Side-chain replacements in a minibinder against an IrrE N-terminal-like domain-containing protein

The target was an IrrE N-terminal-like domain-containing protein from unclassified Chloroflexota.

Target sequence: MVKVHADLPPLPLRPRAWQWLQWYGVRVVVKDPHSTRGGGLWWPDKKLVELETAQEEAAIHELAHAWWEEQRKNVSVRTTFSEMVRRLSQETDSRYRRAAGLAYVYEHGDPNTGFKGMFQPDGTIIDWEQYAGLASGIMGQPALLPPYIRGFYTELFDFDNNGEGN

Starting binder: MSEEEREEKARALRKALESLDQAEELLDLVAEGRLEEALEAMHRLSGGSSEENEQIYRGLQDPAARARVRERIRKIREKLEAMLAELER

Modelled complex:
Amino acid sequence: MVKVHADLPPLPLRPRAWQWLQWYGVRVVVKDPHSTRGGGLWWPDKKLVELETAQEEAAIHELAHAWWEEQRKNVSVRTTFSEMVRRLSQETDSRYRRAAGLAYVYEHGDPNTGFKGMFQPDGTIIDWEQYAGLASGIMGQPALLPPYIRGFYTELFDFDNNGEGN
Amino acid sequence: MSEEEREEKARALRKALESLDQAEELLDLVAEGRLEEALEAMHRLSGGSSEENEQIYRGLQDPAARARVRERIRKIREKLEAMLAELER
């Protein structure tokens, strides 16, 4: 668990992932910690995570955008990820029902999640919203993902306690 | 379901429909060649970098690409409208 802002609870990030984000130049701003308005934005040109309030889910979402920014520059990485999201949307293993449902939303839309996104020319939802949305949807818990997509999150999130964070 | 829960869900459905309206407006801006307005709309919708949003803009200049995206929007809108109608009965 990592403290990224004074007004936020500790987040399920790996300490080394947060150190990398800080080195990369990411800044986190909470506009109004007393607001009831949720949500946030990632400003890639400014490397800024801007949160309306101190909301954990929004923070995970926007920080996942920041992490994905460099990873997605590799076309093979982002296309493989999007293919794995499509595969996950069809996953029938009950162990992964929550993640499969989230992936289905990003492939087909679902009003229960407050759909937000932009469509690519091939009709798929942009990869960075798929990445960040799935990150916040699993609450930073890569164990909720099947192995074929889990690796996209195990260096960002702390739930793989292989001795690095204690 | 409580009346308060029903009203909150209906509000969420209407917001989702508004998001689809914004996605459709983006396609119109692209079709009209309004690059700067399209880039602003893309950033508001998804927050992507200027460079990546320009690549998406160029891909959406293809009418076939816009048609694919409009069909995806149509299918999603149909589901949202059906859910809203059921909720408000």
């Amino acid at each position: 668990m990592v403290k990224v802002h004074a007004d936020l609870p500790p987040l399920p990030l790996r300490p080394r992932a947060w150190q990398w984000l800080q080195w990369y130049g990411v800044r986190v701003v909470v506009k109004d910690p007393h607001s009831t308005r949720g949500g946030g934005l990632w400003w890639p040109d400014k490397k800024l995570v801007e949160l309306e309030t101190a909301q954990e889910e929004a923070a995970i979402h926007e920080l996942a955008h920041a992490w994905w920014e460099e990873q997605r520059k590799n076309v093979s990485v982002r296309t493989t990820f999007s293919e794995m999201v499509r595969r996950l949307s069809q996953e029938t293993d009950s162990r992964y029902r929550r993640a499969a449902g989230l992936a289905y939303v990003y492939e087909h839309g679902d009003p229960n999640t407050g759909f937000k996104g932009m469509f690519q020319p091939d009709g798929t939802i942009i990869d960075w919203e798929q990445y960040a949305g799935l990150a916040s949807g699993i609450m930073g818990q890569p164990a909720l993902l099947p192995p074929y997509i889990r690796g996209f999150y195990t260096e960002l999130f702390d739930f793989d306690n292989n001795g690095e964070g204690n | 379901m409580s009346e308060e829960e029903r009203e909150e869900k209906a509000r969420a459905l209407r917001k989702a429909l508004e998001s689809l309206d914004q996605a459709e407006e983006l396609l119109d801006l692209v079709a009209e060649g309004r690059l700067e307005e399209a880039l602003e709309a893309m950033h508001r919708l998804s927050g992507g970098s200027s460079e990546e949003n320009e690549q998406i803009y160029r891909g959406l200049q293809d009418p076939a690409a816009r048609a694919r995206v409009r069909e995806r929007i149509r299918k999603i809108r149909e589901k949202l409208e059906a859910m809203l109608a059921e909720l408000e009965r």

All structures and changes in binding described here were computed, not measured.

In round one, Glu52Phe/Arg68Lys rendered the binder less potent in prediction than the starting design, the initial reference. Binder Glu52, in helix 3, had formed a salt bridge with target Arg72 and rested against Trp128, while binder Arg68 hydrogen-bonded to the backbone of target Pro121. Phenylalanine could not keep that bridge, though the variant's placement was too uncertain to reveal new contacts.

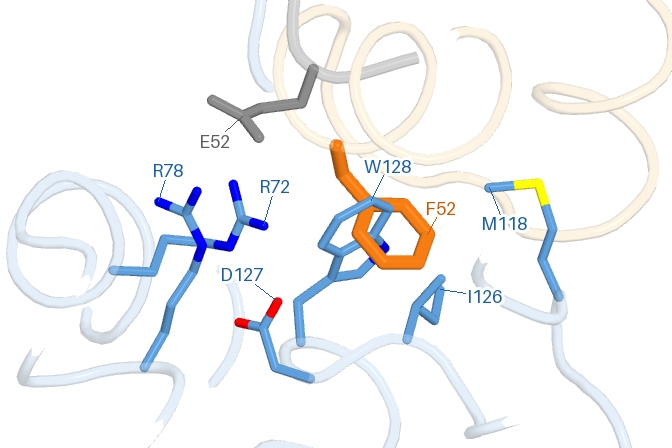
Glu52Phe on the reference pose, with the old side chain gray, the new one orange and target residues, including Arg72 and Trp128, blue. These views use one predicted model apiece and draw its polar contacts as dashes; the discussion ignores those that don't recur across predictions.

With Leu45Arg/Gly59Ala/Arg72Gln, predicted binding suffered badly. Binder Leu45 and Gly59 had only grazed the target, but the binder's own Arg72, in helix 4, had lain against target Phe119 and hydrogen-bonded to the Glu107 and Gly123 backbones. No reliable pose emerged; shorter, neutral glutamine may have lost those bonds.

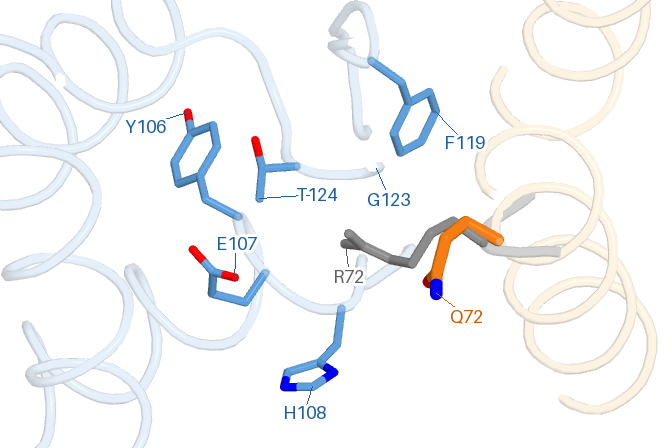
Arg72Gln on the reference pose, near target Glu107, Phe119 and Gly123.

The thing to know about Gly47Ala/Glu52Met was that it weakened the modelled interaction. Binder Gly47, in a loop, had merely brushed target Trp42. The new contacts were unresolved, but methionine, like phenylalanine, offered no charge to pair with target Arg72.

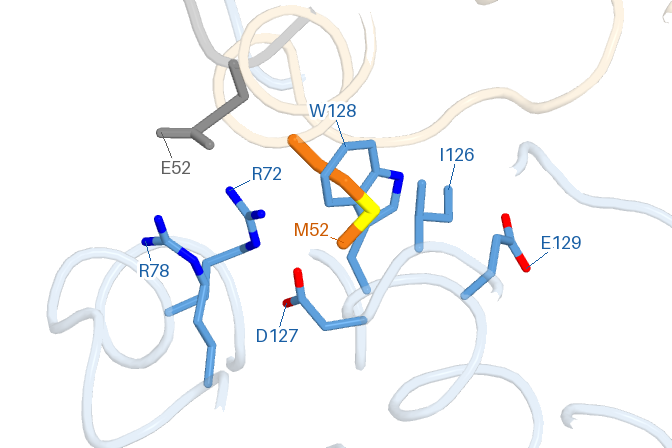
Glu52Met on the reference pose, beside target Arg72 and Trp128.

Ile56Leu/Arg68Lys/Ile76Gln made for a weaker predicted binder, with no dependable pose. Binder Ile56 had contacted target Met118 and Trp128, and binder Ile76 had met His108, Gly109 and Phe119. Altered branching at one site and a polar amide at the other could each have disturbed this largely hydrophobic packing.

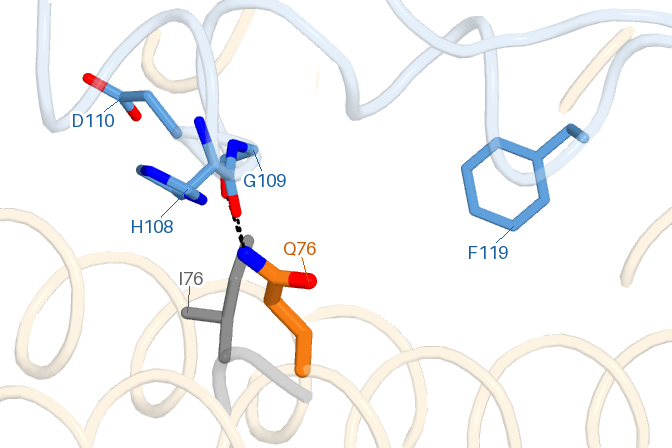
Ile76Gln with target His108, Gly109 and Phe119.

As for Gly47Phe/Ile56Leu, computed binding suffered, and the docking was uncertain. A ring in place of glycine may have crowded the binder's loop, or leucine may have fitted target Met118 and Trp128 less well than isoleucine.

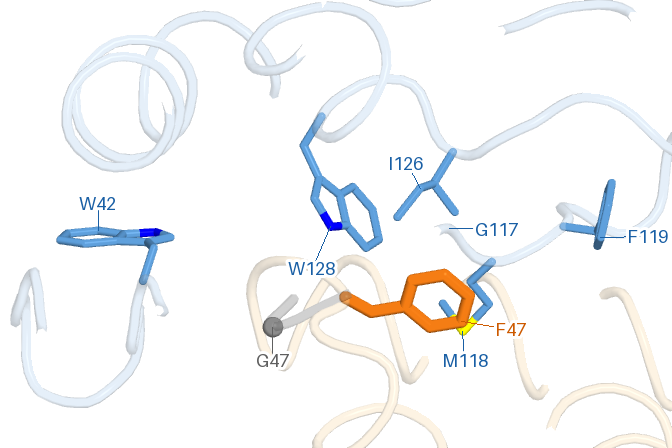
Gly47Phe on the reference pose, near target Trp42, Met118 and Trp128.

In round six, Ala23Leu/Arg68Ala/Ile73Leu greatly weakened the predicted interaction. Binder Ala23 in helix 1 and Ile73 in helix 4 had both touched target Phe119. Alanine could not reproduce binder Arg68's hydrogen bond to target Pro121, but without a trustworthy pose, poor leucine packing remained just as plausible.

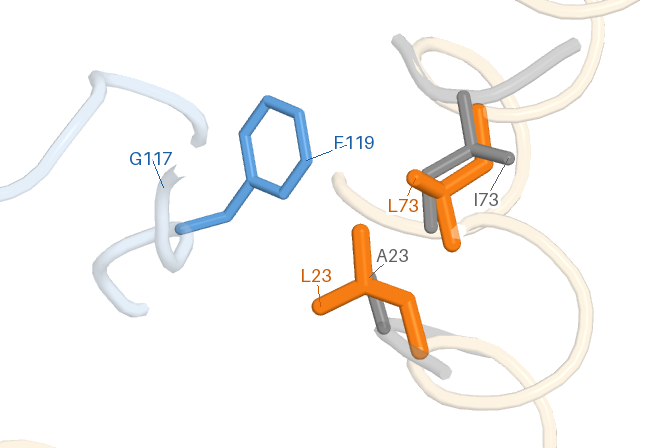
Ala23Leu/Ile73Leu on the reference pose, with target Gly117 and Phe119.

His43Gln/Glu52Trp left the binder less potent in the model, its position unsettled. Binder His43 had leaned on target Trp43, a contact glutamine might not sustain. Tryptophan at binder position 52 again removed the acid, suggesting that hydrophobic bulk was no substitute for the salt bridge.

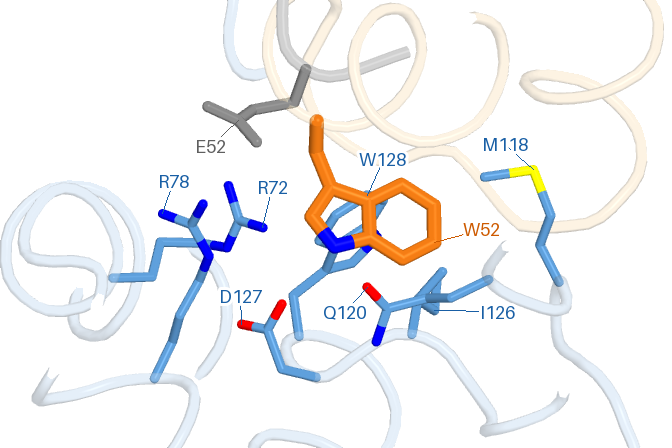
Glu52Trp on the reference pose, beside target Arg72 and Trp128.

With Leu13Arg/Arg44Pro/Ile76Val, expected binding declined and no clear pose formed. Binder Leu13 had packed against target Pro111, whereas binder Arg44 scarcely reached Leu41. Proline may have distorted helix 2, arginine put charge at a nonpolar contact, and valine offered less surface to target Phe119.

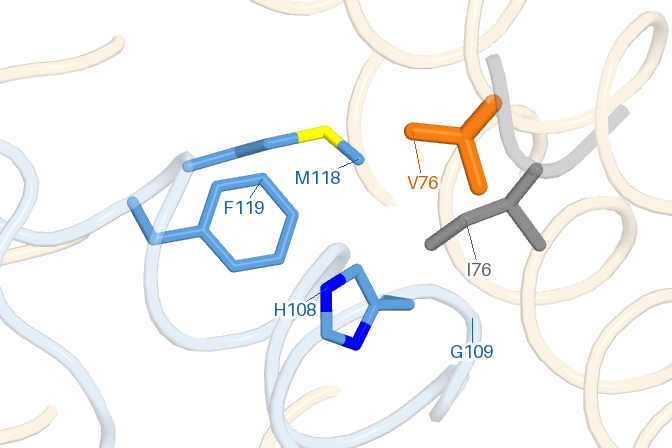
Ile76Val with target His108, Gly109 and Phe119.

The point about Leu45Phe/Val69Leu was that it weakened the computed interaction. Binder Leu45 had skimmed target Gly117 and Met118, and binder Val69 had sat against Phe119. Both replacements were larger and still hydrophobic, hinting at a problem of shape, though no firm pose confirmed it.

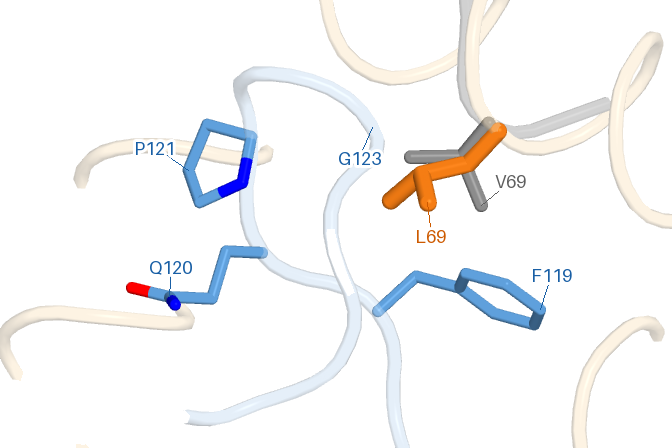
Val69Leu on the reference pose, near target Phe119 and Pro121.

Ser50Arg/Gln55Val/Arg72His lowered the binder's predicted potency. Binder Ser50 had hydrogen-bonded to target Asp45, while binder Gln55 had no consistent partner. The variant could not be placed reliably, but histidine probably lacked arginine's reach toward the backbones of target Glu107 and Gly123.

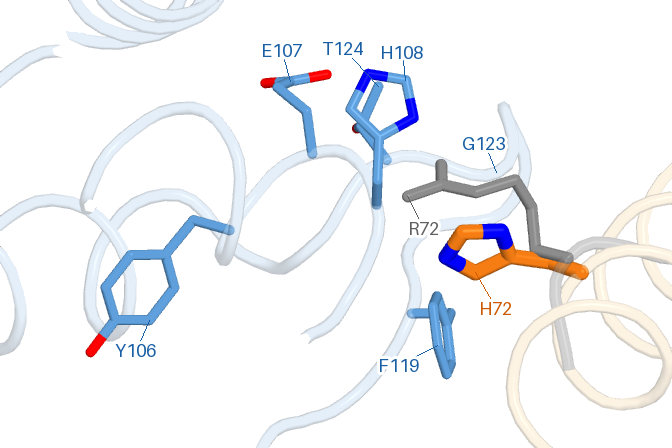
Arg72His on the reference pose, near target Glu107, Phe119 and Gly123.

In the case of Lys9Leu/Ser50His/Ala65Met, modelled binding suffered. Binder Lys9 had hardly met target Asn112. Histidine may have disrupted the serine's bond to target Asp45, or methionine may have been too large where binder Ala65 abutted Pro121; the uncertain pose left this open.

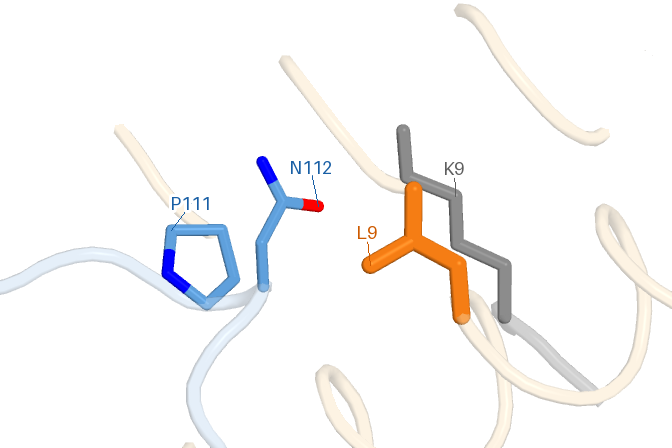
Lys9Leu on the reference pose, beside target Pro111 and Asn112.

Ile56Arg/Arg72Lys sharply weakened the predicted interaction and gave no credible pose. Arginine brought charge to a position that had packed against target Met118 and Trp128. Lysine kept the charge of binder Arg72 but lacked its flat guanidinium group, which can span backbone carbonyls.

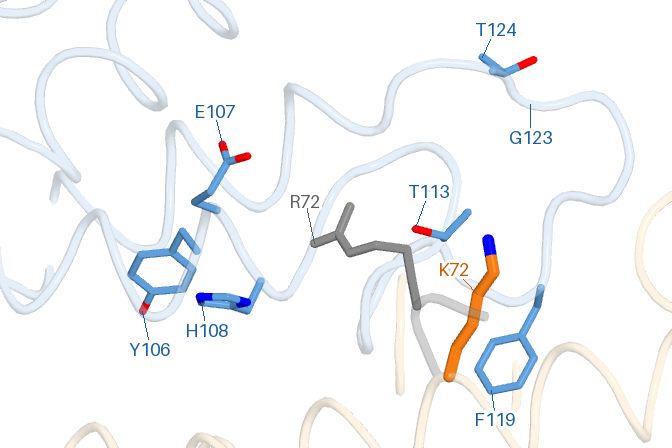
Arg72Lys with target Glu107, His108, Phe119 and Gly123.

Ser50Thr/Ile56Ser rendered the binder less potent by prediction, so the starting design remained the reference. Threonine retained a hydroxyl that might serve target Asp45, whereas serine gave up the hydrocarbon that had covered Met118 and Trp128. Lost packing seemed the likelier cause, although the new contacts could not be established.

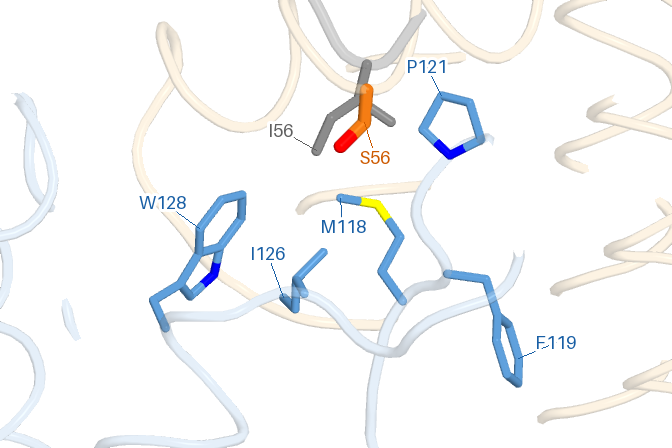
Ile56Ser on the reference pose, near target Met118 and Trp128.

With Leu20Val/Lys79Asn, predicted binding improved, and this became the reference. Binder Leu20 had only grazed target Phe115, but the smaller valine packed against it. Binder Lys79 had brushed target Tyr104 and His108, whereas asparagine, with its short amide, hydrogen-bonded to the His108 backbone. Elsewhere, binder Ile76 gained contact with Phe115, while binder Ala23 and Ser46 lost their packing against target Phe119 and Ile126, respectively. Either replacement could have driven the gain.

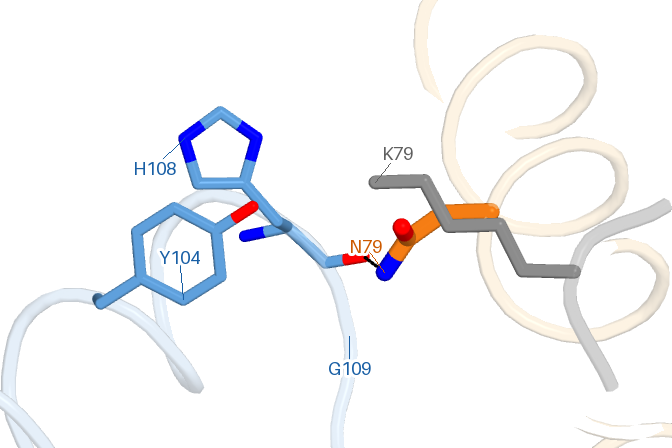
Lys79Asn with target Tyr104, His108 and Gly109.

The thing to know about Ala23Met/Val30Ile/Glu52Asp was that it greatly strengthened the predicted interaction, and all three were carried into the reference. Binder Ala23 had been just touching target Phe115; methionine reached Phe115, Met118 and Phe119, as a flexible hydrophobic chain well might. Leucine there had accompanied a large loss, but alongside different replacements. Binder Asp52 kept both the salt bridge to target Arg72 and the Trp128 contact, while neither valine nor isoleucine at position 30 steadily engaged the target.

Other contacts shifted too. Binder Ile56 picked up target Met118, and binder Arg72 traded its Glu107 backbone bond for hydrogen bonding and packing with His108. Binder Val20 and Arg68 lost their packing against target Phe115 and Asp122, respectively. Met23 offered an attractive explanation, but was never tested alone.

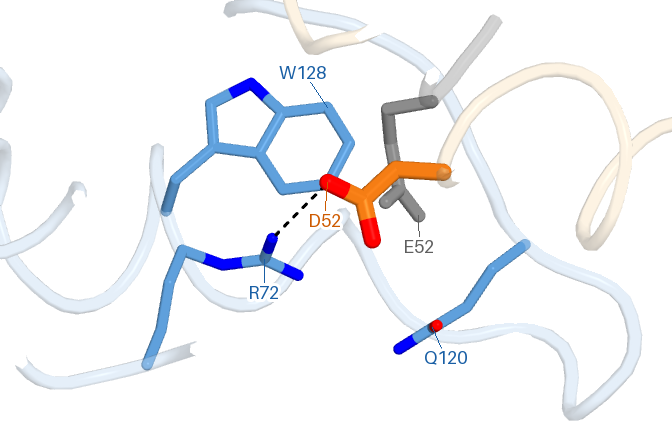
Glu52Asp with target Arg72, Gln120 and Trp128.

His43Arg/Asn53Leu left predicted potency about the same and was not kept. Like the histidine before it, binder Arg43 only skimmed target Trp43, now also brushing Asp45. Binder Leu53 packed against target Trp128, which asparagine had touched lightly, but the added contact brought no evident benefit.

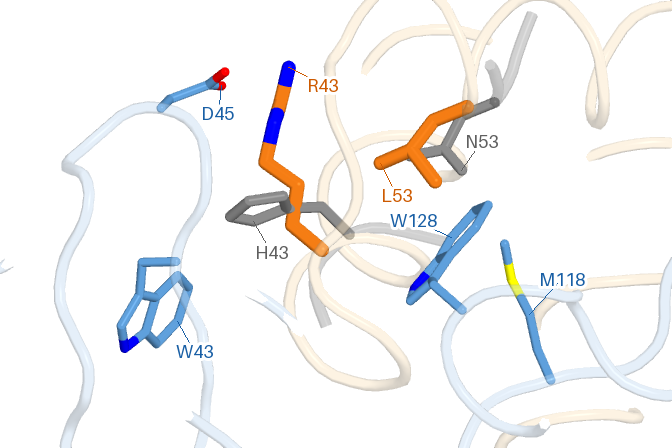
His43Arg/Asn53Leu with target Trp43, Asp45, Met118 and Trp128.

On Ser46Tyr/Ala65Met/Asn79Phe, computed binding suffered severely. In the reference, binder Ser46 nestled against target Gly117, Met118 and Trp128, its backbone hydrogen-bonded to Trp128. Binder Ala65 met target Pro121, and binder Asn79 by now hydrogen-bonded to target Asn112 and the Pro111 backbone. No convincing pose resulted; the larger side chains may have crowded these close contacts, and phenylalanine could not supply the amide's bonds.

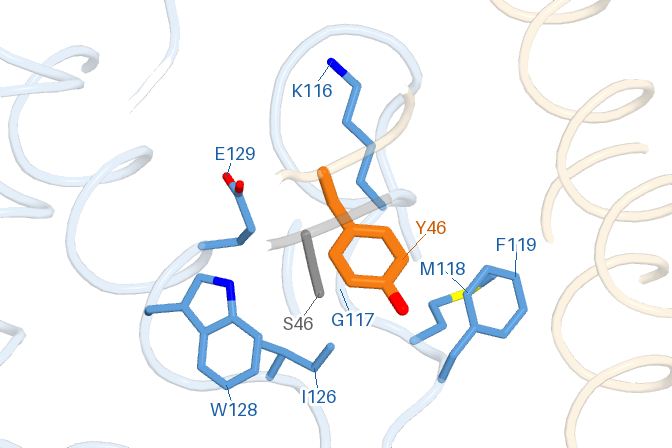
Ser46Tyr on the reference pose, near target Gly117, Met118 and Trp128.

The best design overall carried Leu20Val/Ala23Met/Val30Ile/Glu52Asp/Lys79Asn. It was predicted to bind far better than the start, with a confidently modelled interface.

Final binder: MSEEEREEKARALRKALESVDQMEELLDLIAEGRLEEALEAMHRLSGGSSEDNEQIYRGLQDPAARARVRERIRKIRENLEAMLAELER

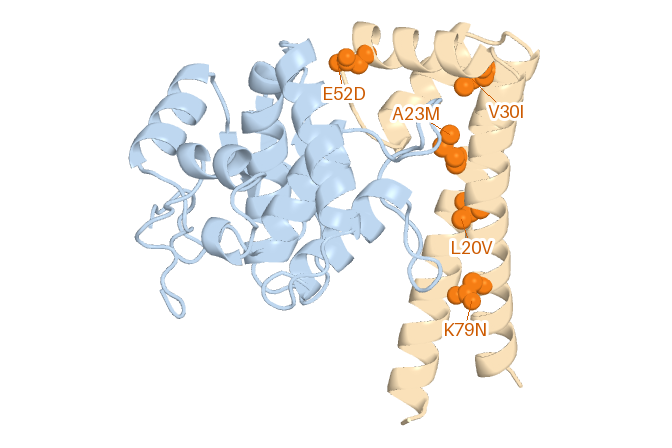
The final complex, with the target pale blue, the binder pale orange and side chains that differ from the start as orange spheres.

Taken together, the predictions favored hydrophobic cover for the target loop bearing Phe115, Met118, Phe119 and Pro121. Binder Met23 spanned the first three, Met42, Leu45 and Ile56 met Met118, Val69 and Ile73 met Phe119, and Leu60 and Ala65 met Pro121. Around that patch, they favored an acid at binder position 52 for target Arg72, arginines at 68 and 72 for the target's Pro121 backbone and His108, and asparagine at 79 for Pro111 and Asn112.

They disfavored designs that removed that acid, replaced those arginines, Ile56 or Ile76, or enlarged binder Ser46, Gly47, Ser50 or Ala65. Because every round combined replacements, each of these preferences remained an inference.